# Nanobody design against a Variovorax DUF2750 protein

The target is a DUF2750 domain-containing protein from Variovorax, and the sequence shown may be one domain of it.

Target sequence: MKQLREQEIAAVFKLEGPARYSHFIGQVADWEAVWGLRSPDGWVSISDETGAPMFPVWPHEPYARMLAVDSWAQVILTPIEVHEWIEKWLPGLAKDRMKVAVFPTPEGKIVVVDPLRLRGDIEAELARIE

The site combines a strand running from target Val44 to Asp48, nearby Leu37 and Trp58, and two loop regions, Leu67 to Val75 and Pro104 to Ile110. The binder is a 117-residue nanobody, numbered sequentially along its chain rather than by an antibody scheme.

Starting design: QVQLVESGGGLVQAGDSLRLSCAASGRILFVIAMGWFRQAPGKERERVASINFLDGKTDYADSVKGRFTISRDNAKRTLYLQMNTLKPEDTAVYYCAAKLLFRPTYWGQGTQVTVSS

Folding the sequences together gives this model.
């Protein structure tokens, strides 16, 4: 699990979509984990402006510092190992026709991507850095 | 800017039913759960029912299980609370709430439910 300072967290959240997506791919390949959103009852999705559900992901747990803190419906970031992510999760999300919301920000920005495209991007980066 | 607006409250007799509605007056981004809370005079606000946005699982306070049903209509962007077999103890202001990913919970202004014996 990577430690991040507040300034680093804020800077990455401010990256534009393409740069934030590239950062996500590199960090996931380097650290071999993807962090999803989980409640006591299971994994949690979010919706875009159209209401379509998407599976949200971040590259490191410390981005959870920006999550709202309330007394109800608490959620935490929970890791999925990268090979399980690419071999099981992304094909399952594609079968369910669910998009991935890469790196949602407190300002409401996301990078929406097809699961199989995301798998290809992560696989390419893993191959590049081996 | 987002506001949650409750409706459907009123004065009823014990044993009656009411249906509360909650509509958003703007776009709500990154909603992960919604729920109904209530507050009686002199008491703390308590959760009545909630619905998780991934799988639609619901959760209820013990005092309302079997009598109240939470539901939502995604097309209308409306949350409902069906309240059956109402009791004087259900008298309260009922609030709609939306749990957001990055921002504090949004609260409605509330709707009064009064149950007379």
């Amino acid at each position: 699990m990577k430690q991040l300072r507040e300034q680093e967290i804020a800077a990455v959240f401010k990256l534009e979509g393409p740069a934030r997506y590239s950062h996500f791919i590199g960090q996931v390949a380097d650290w071999e984990a993807v962090w999803g959103l989980r409640s006591p009852d299971g994994w949690v999705s979010i919706s875009d402006e159209t209401g379509a559900p998407m599976f949200p992901v971040w590259p490191h747990e410390p981005y959870a510092r920006m999550l709202a803190v309330d007394s109800w419906a608490q959620v935490i970031l929970t890791p999925i190992e990268v090979h399980e992510w690419i071999e099981k999760w992304l094909p399952g999300l594609a079968k369910d026709r669910m998009k991935v919301a890469v790196f949602p920000t407190p300002e409401g920005k996301i990078v929406v991507v097809d699961p199989l495209r995301l798998r290809g991007d992560i696989e390419a980066e893993l191959a590049r850095i081996e | 800017q987002v506001q949650l607006v409750e409706s459907g409250g009123g004065l009823v007799q014990a044993g009656d039913s009411l249906r509360l509605s909650c509509a958003a007056s703007g776009r709500i981004l990154f909603v992960i759960a919604m729920g109904w809370f209530r507050q009686a005079p002199g008491k703390e606000r308590e959760r009545v029912a909630s619905i998780n946005f991934l799988d639609g699982k619901t959760d209820y306070a013990d005092s309302v299980k079997g009598r109240f049903t939470i539901s939502r209509d995604n097309a209308k962007r409306t949350l409902y609370l069906q309240m059956n077999t109402l009791k004087p103890e259900d008298t309260a202001v009922y609030y709609c709430a939306a749990k957001l990913l990055f921002r504090p919970t949004y609260w409605g202004q509330g709707t009064q439910v009064t149950v007379s014996s």

All structures and outcomes here are computed from models of the interface, not measured. Each mutant is built on and compared with the reference, the best design so far.

## CDR1 and the edges of the site

The mutant with V31W in CDR1 and P104Y in CDR3 is expected to be a much weaker binder than the starting design. Binder Val31 only grazes target Ser45 and Ile46, and binder Pro104 sits loosely beside target Ala68 and Asp70. Large aromatic rings may not fit these margins, but the complex cannot be modelled reliably enough to tell.

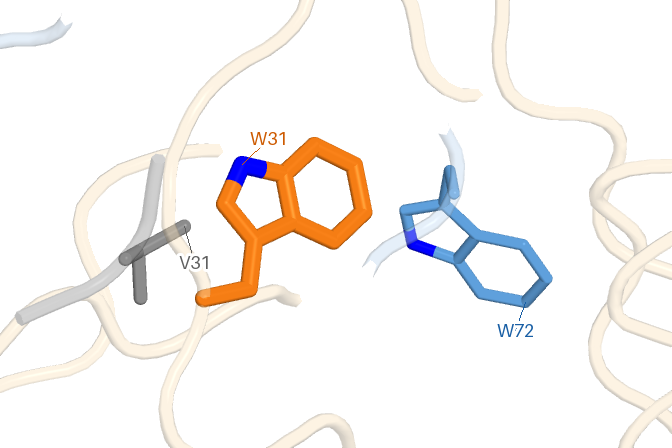
V31W near target Trp72, with the old side chain in gray, the new one in orange and target residues in blue. In every panel, a dashed line is a polar contact in that particular model; only those that persist from model to model count as bonds in the text.

Combining L29G, F53Y and P104I also gives a much weaker predicted binder. All three original residues are peripheral here, with binder Leu29 near target Gly108 and CDR2's Phe53 near target Ser45. The mutant has no dependable placement, and those light contacts do not explain why.

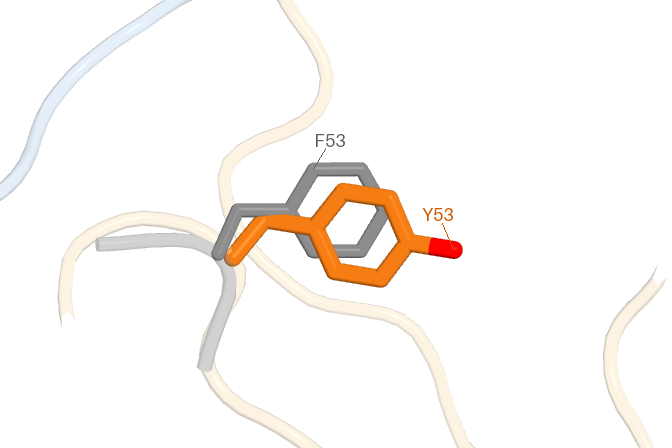
F53Y with the mutant superimposed on the reference pose, where no target residue is close enough to be drawn.

With F30Y and A98M, the nanobody is expected to bind more weakly. Binder Phe30 lies among target Ile46, Pro104, Gly108 and Ile110. Tyrosine keeps the isoleucines and reaches target Ser47 but loses the proline and glycine, suggesting that a hydroxyl suits this nonpolar recess poorly. Binder Met98, like the alanine it replaces, only brushes target Trp72.

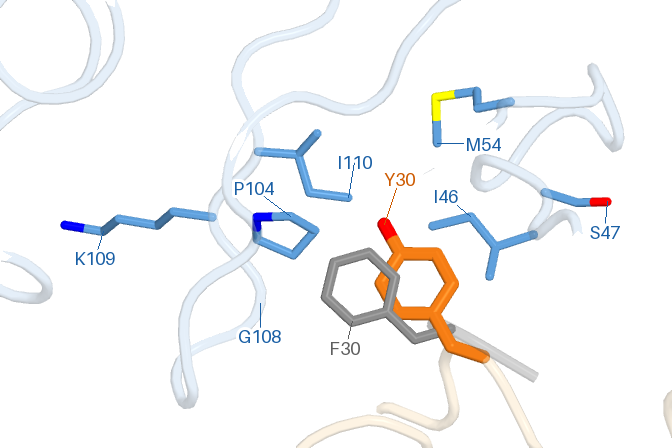
F30Y among target Ile46, Ser47, Met54, Pro104, Gly108, Lys109 and Ile110.

F30G, L54S and K99A together are expected to make a far weaker binder. They remove the Phe30 ring, CDR2's leucine contact with target Trp43 and Val44, and the CDR3 lysine's salt bridge to target Asp70. No credible complex emerges, and the loss cannot be assigned to one substitution.

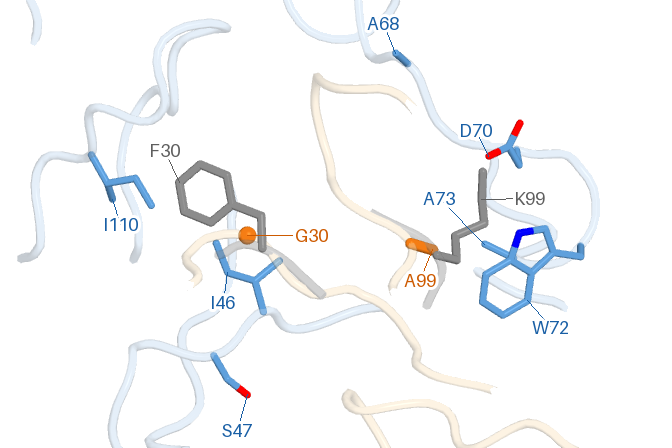
F30G and K99A, with target Ile46, Ile110, Asp70, Trp72 and Ala73.

## CDR2 and CDR3 between the strand and Trp72

Pairing L54S with P104G yields a design expected to be a stronger binder. Binder Ser54 trades leucine's nonpolar contact with target Trp43 for a hydrogen bond to its backbone, while lying against Val44 and Ser45. A small polar residue plausibly suits this exposed backbone. Binder Gly104 stays as peripheral as the proline was, and binder Lys99 loses its salt bridge but bonds to the backbone of target Ala73. Both substitutions enter the reference.

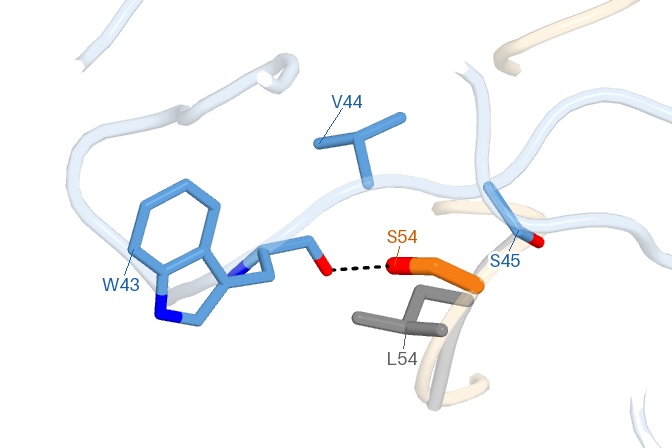
L54S beside target Trp43, Val44 and Ser45.

A weaker binder is predicted when CDR3 carries K99A, L100I and R103K. Binder Lys99 runs along target Asp70, Trp72 and Ala73 and hydrogen-bonds to the backbone of the last two, whereas alanine retains only the Trp72 contact. Binder Ile100 makes no lasting contact, and Lys103 preserves arginine's bond to the backbone of target Pro106. The missing Lys99 side chain is the likeliest cost, although binder Leu101 also loses its backbone bond to target Ala68.

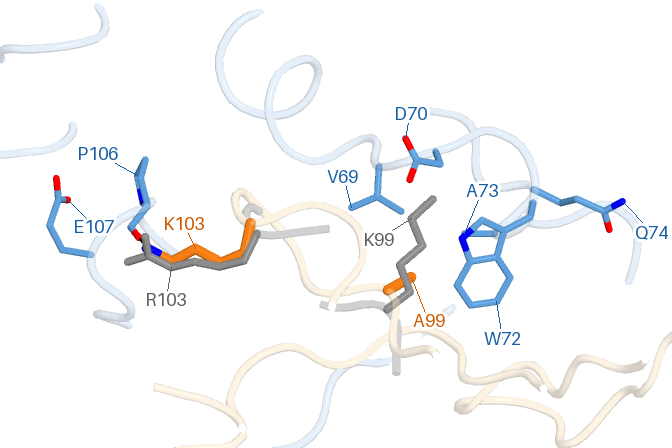
K99A and R103K, with target Asp70, Trp72, Ala73, Pro106 and Glu107.

The I28L and L101S mutant is expected to bind much more weakly. Binder Ile28 hardly reaches target Glu49, but Leu101 occupies a hydrophobic pocket formed by target Leu37, Trp58 and Leu67. Serine would probably leave that pocket underfilled, though the prediction gives no trustworthy arrangement to inspect.

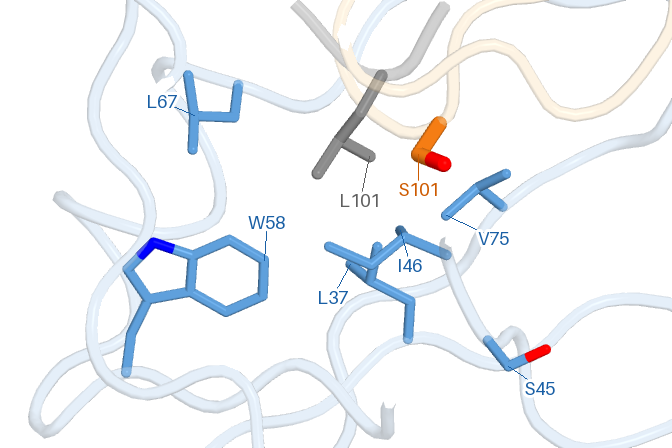
L101S facing target Leu37, Ile46, Trp58, Leu67 and Val75.

S50I with L101F likewise makes a far weaker predicted binder, with no settled position on the target. Binder Ser50 rests against target Trp72, where isoleucine adds branched bulk. Phenylalanine keeps position 101 hydrophobic but may be too large for its pocket. Crowding at either place could account for the result.

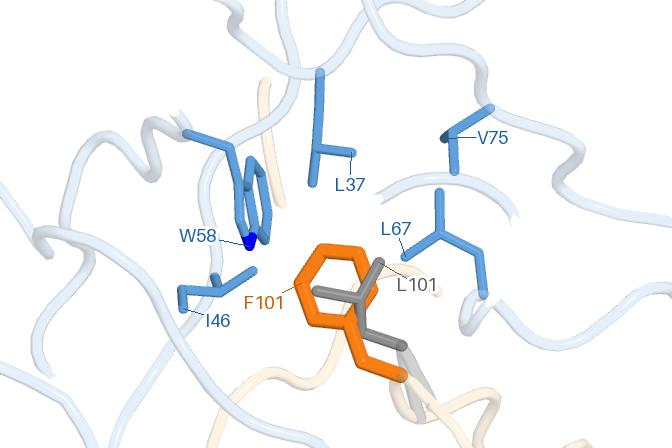
L101F superimposed on the reference pose, with target Leu37, Ile46, Trp58, Leu67 and Val75.

For I28V, F30W and G104N, the expectation is again a much weaker binder. Binder positions 28 and 104 have little target contact in the reference, so suspicion falls on fitting tryptophan into the Phe30 recess. Losing glycine's flexibility could also matter, and the modelled complex is too uncertain to separate these ideas.

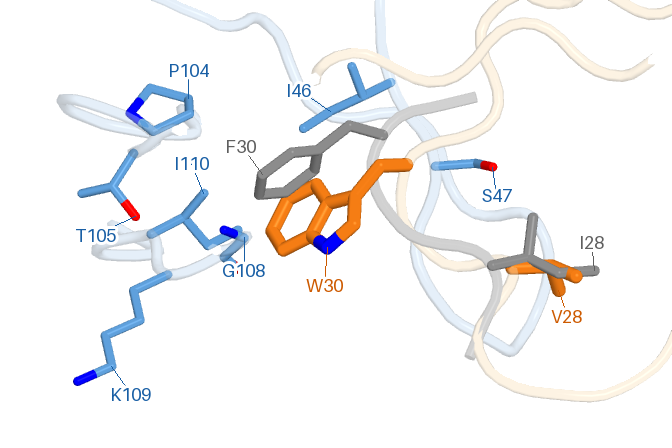
F30W and I28V, with target Ile46, Ser47, Pro104, Gly108 and Ile110.

Introducing I32F, A33T and S54V is expected to weaken binding greatly. Binder Ile32 meets target Val44 and Val75, and Ala33 sits against target Trp72, so larger residues may crowd both places. Valine at 54 also lacks the hydroxyl that can bond to the target backbone. These remain inferences, because the mutant cannot be placed with confidence.

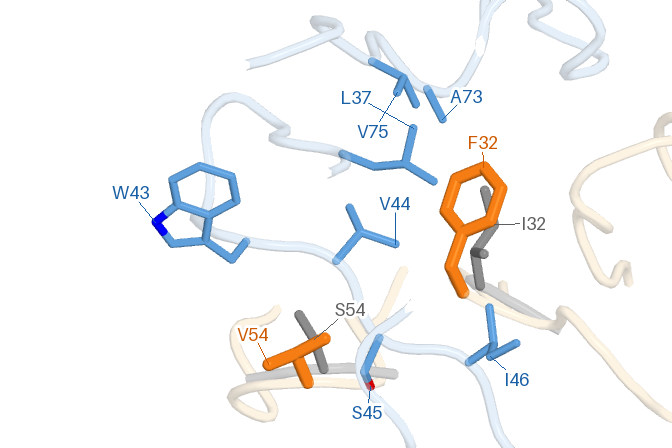
I32F and S54V, with target Trp43, Val44, Ser45, Ile46 and Val75.

## The Trp58 pocket and the Ser47 strand

The combination of L29Q, A98Y and L101I is expected to be a much stronger binder. Binder Ile101 keeps target Trp58, Leu67 and the backbone bond to Ala68, while exchanging Leu37 for Ile46. Binder Gln29 shifts from target Gly108 to Asp48 and Glu49, and Tyr98 only skims target Trp72.

The backbones of binder Ile28, Phe30 and Val31 now hydrogen-bond to target Ser47. This closer seating of CDR1 along the strand may underlie the gain, though no substitution can be credited alone. All three are carried forward.

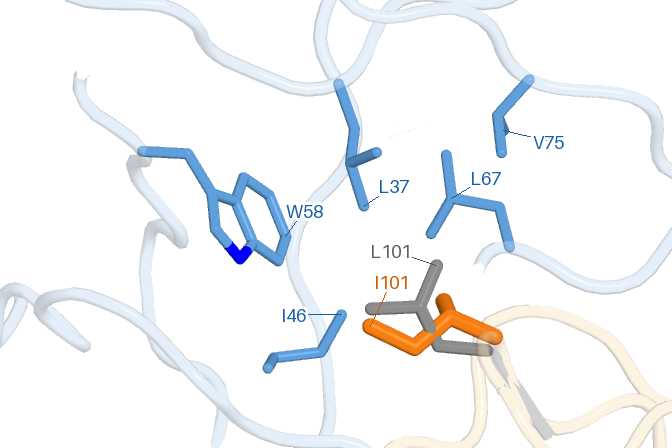
L101I among target Leu37, Ile46, Trp58, Leu67 and Val75.

Against this new reference, I32V with S50L gives a much weaker predicted binder. Binder Ile32 spans target Val44, Ile46 and Val75, but the shorter valine loses them and merely approaches Ala73. Binder Leu50 still meets target Trp72, as serine does, while Ile28 loses its bond to target Ser47. Together with the I32F mutant, this suggests that position 32 needs a closely matched size.

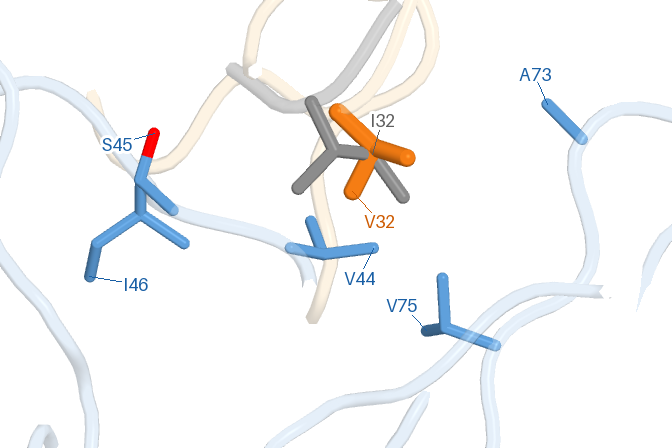
I32V near target Val44, Ser45, Ile46, Ala73 and Val75.

A mutant bearing I28L, Q29L and F53A is expected to be a far weaker binder. In the reference, binder Phe53 now covers target Ser45, Ile46, Ser47, Gly51 and Pro53, and alanine gives up that whole surface. Binder Leu28 disengages, Leu29 turns back to target Gly108, and Phe30 loses a backbone bond to target Ser47. The Phe53 ring may help hold CDR1 against the strand.

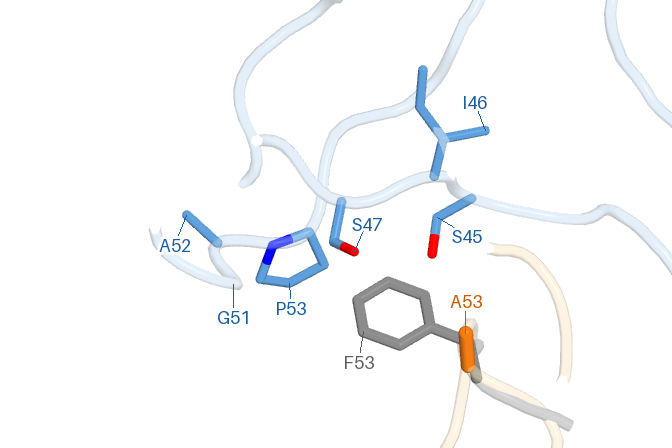
F53A beside target Ser45, Ile46, Ser47, Gly51, Ala52 and Pro53.

Much weaker binding is also expected from K99A, I101L and R103K. Binder Ala99 loses the salt bridge to target Asp70, present again in this reference, and the bonds to the Trp72 and Ala73 backbone. Leucine at 101 loses target Ile46 and its bond to Ala68, while binder Lys103 remains marginal. CDR1 also loses bonds to target Ser47, which fits the idea that Ile101 supports its seating, although K99A confounds the comparison.

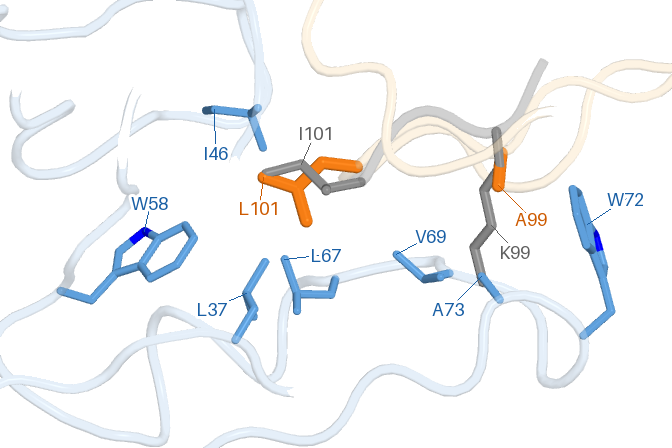
I101L and K99A, with target Leu37, Ile46, Trp58, Leu67, Trp72 and Ala73.

## The acidic loops at Asp41 and Glu49

I28L, Q29L and L100F produce a design expected to be a stronger binder. Binder Leu28 keeps the backbone bond to target Ser47, and Leu29 reaches target Gly108 as well as Asp48 and Glu49. Binder Arg27 forms a salt bridge with Glu49. Phe100 has as little target contact as the leucine before it, so any contribution it makes is probably indirect.

The same two CDR1 substitutions accompany F53A above, which points to the loss of Phe53 as that mutant's problem, unless Phe100 compensates here. This mutant becomes the reference.

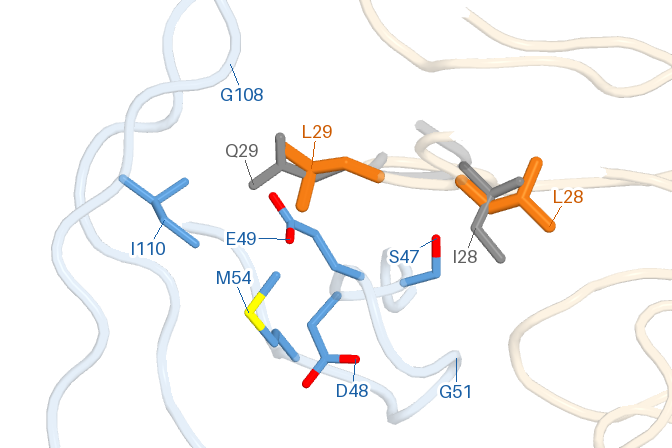
Q29L and I28L, with target Ser47, Asp48, Glu49, Gly51 and Gly108.

With F53Y, K57R and A97I, the design is expected to be a much weaker binder. Binder Tyr53 gains a hydrogen bond to the backbone of target Gly51 but loses Ser45, Ile46 and Pro53. Binder Arg57 stays beside target Asp41 without lysine's salt bridge, and Ile97 still meets target Trp72. Binder Asn52 and Ser54 lose their bonds to target Asp41 and Ser45, suggesting that even conservative substitutions can unsettle CDR2.

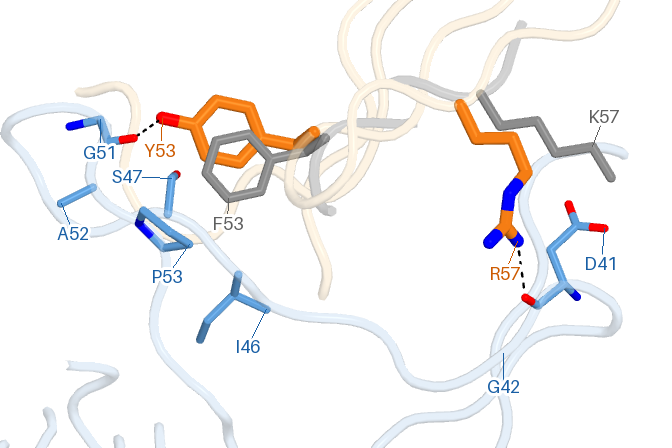
F53Y and K57R, with target Asp41, Ile46, Ser47, Gly51 and Pro53.

## What the predictions favor

The best design carries I28L, L54S, A98Y, L100F, L101I and P104G, with position 29 back at its original leucine. Its interface is modelled confidently, and it is expected to be a much stronger binder than the starting design.

Final design: QVQLVESGGGLVQAGDSLRLSCAASGRLLFVIAMGWFRQAPGKERERVASINFSDGKTDYADSVKGRFTISRDNAKRTLYLQMNTLKPEDTAVYYCAYKFIFRGTYWGQGTQVTVSS

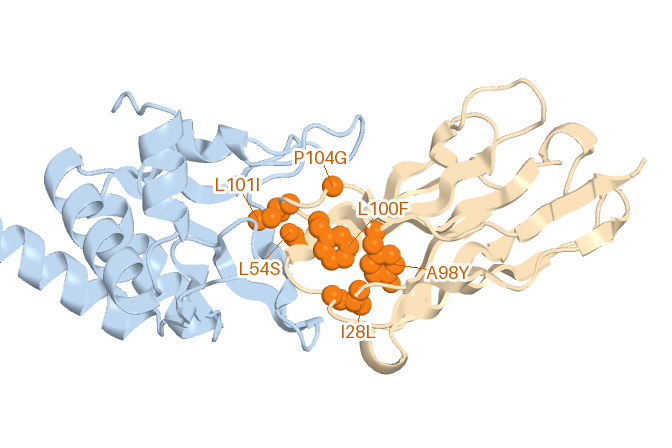
The whole final complex, with the target in pale blue, the binder in pale orange and side chains that differ from the start as orange spheres.

The predictions favor closely fitted hydrophobic residues around target Ile46: phenylalanine at binder positions 30 and 53, and isoleucine at 32 and 101. Binder Phe102, never varied, extends this surface across target Trp58, Met66, Leu67 and Pro104 to Pro106. Target Trp72 is surrounded by small binder residues, Ala33, Ser50 and Ala97, together with Phe37, Lys99 and Thr105.

The favored polar contacts are CDR1 backbone bonds to target Ser47, a serine at 54 near the strand backbone, and a lysine at 99 reaching the Trp72 loop. Binder Arg27 and Lys57 complement target Glu49 and Asp41.

Since substitutions always come in groups, the cautions are inferences. The predictions argue against replacing Phe30 or Phe53, even with tyrosine, changing the side-chain size at 32 or 101, shortening Lys99, or adding bulk at 33, 50, 97 or 104.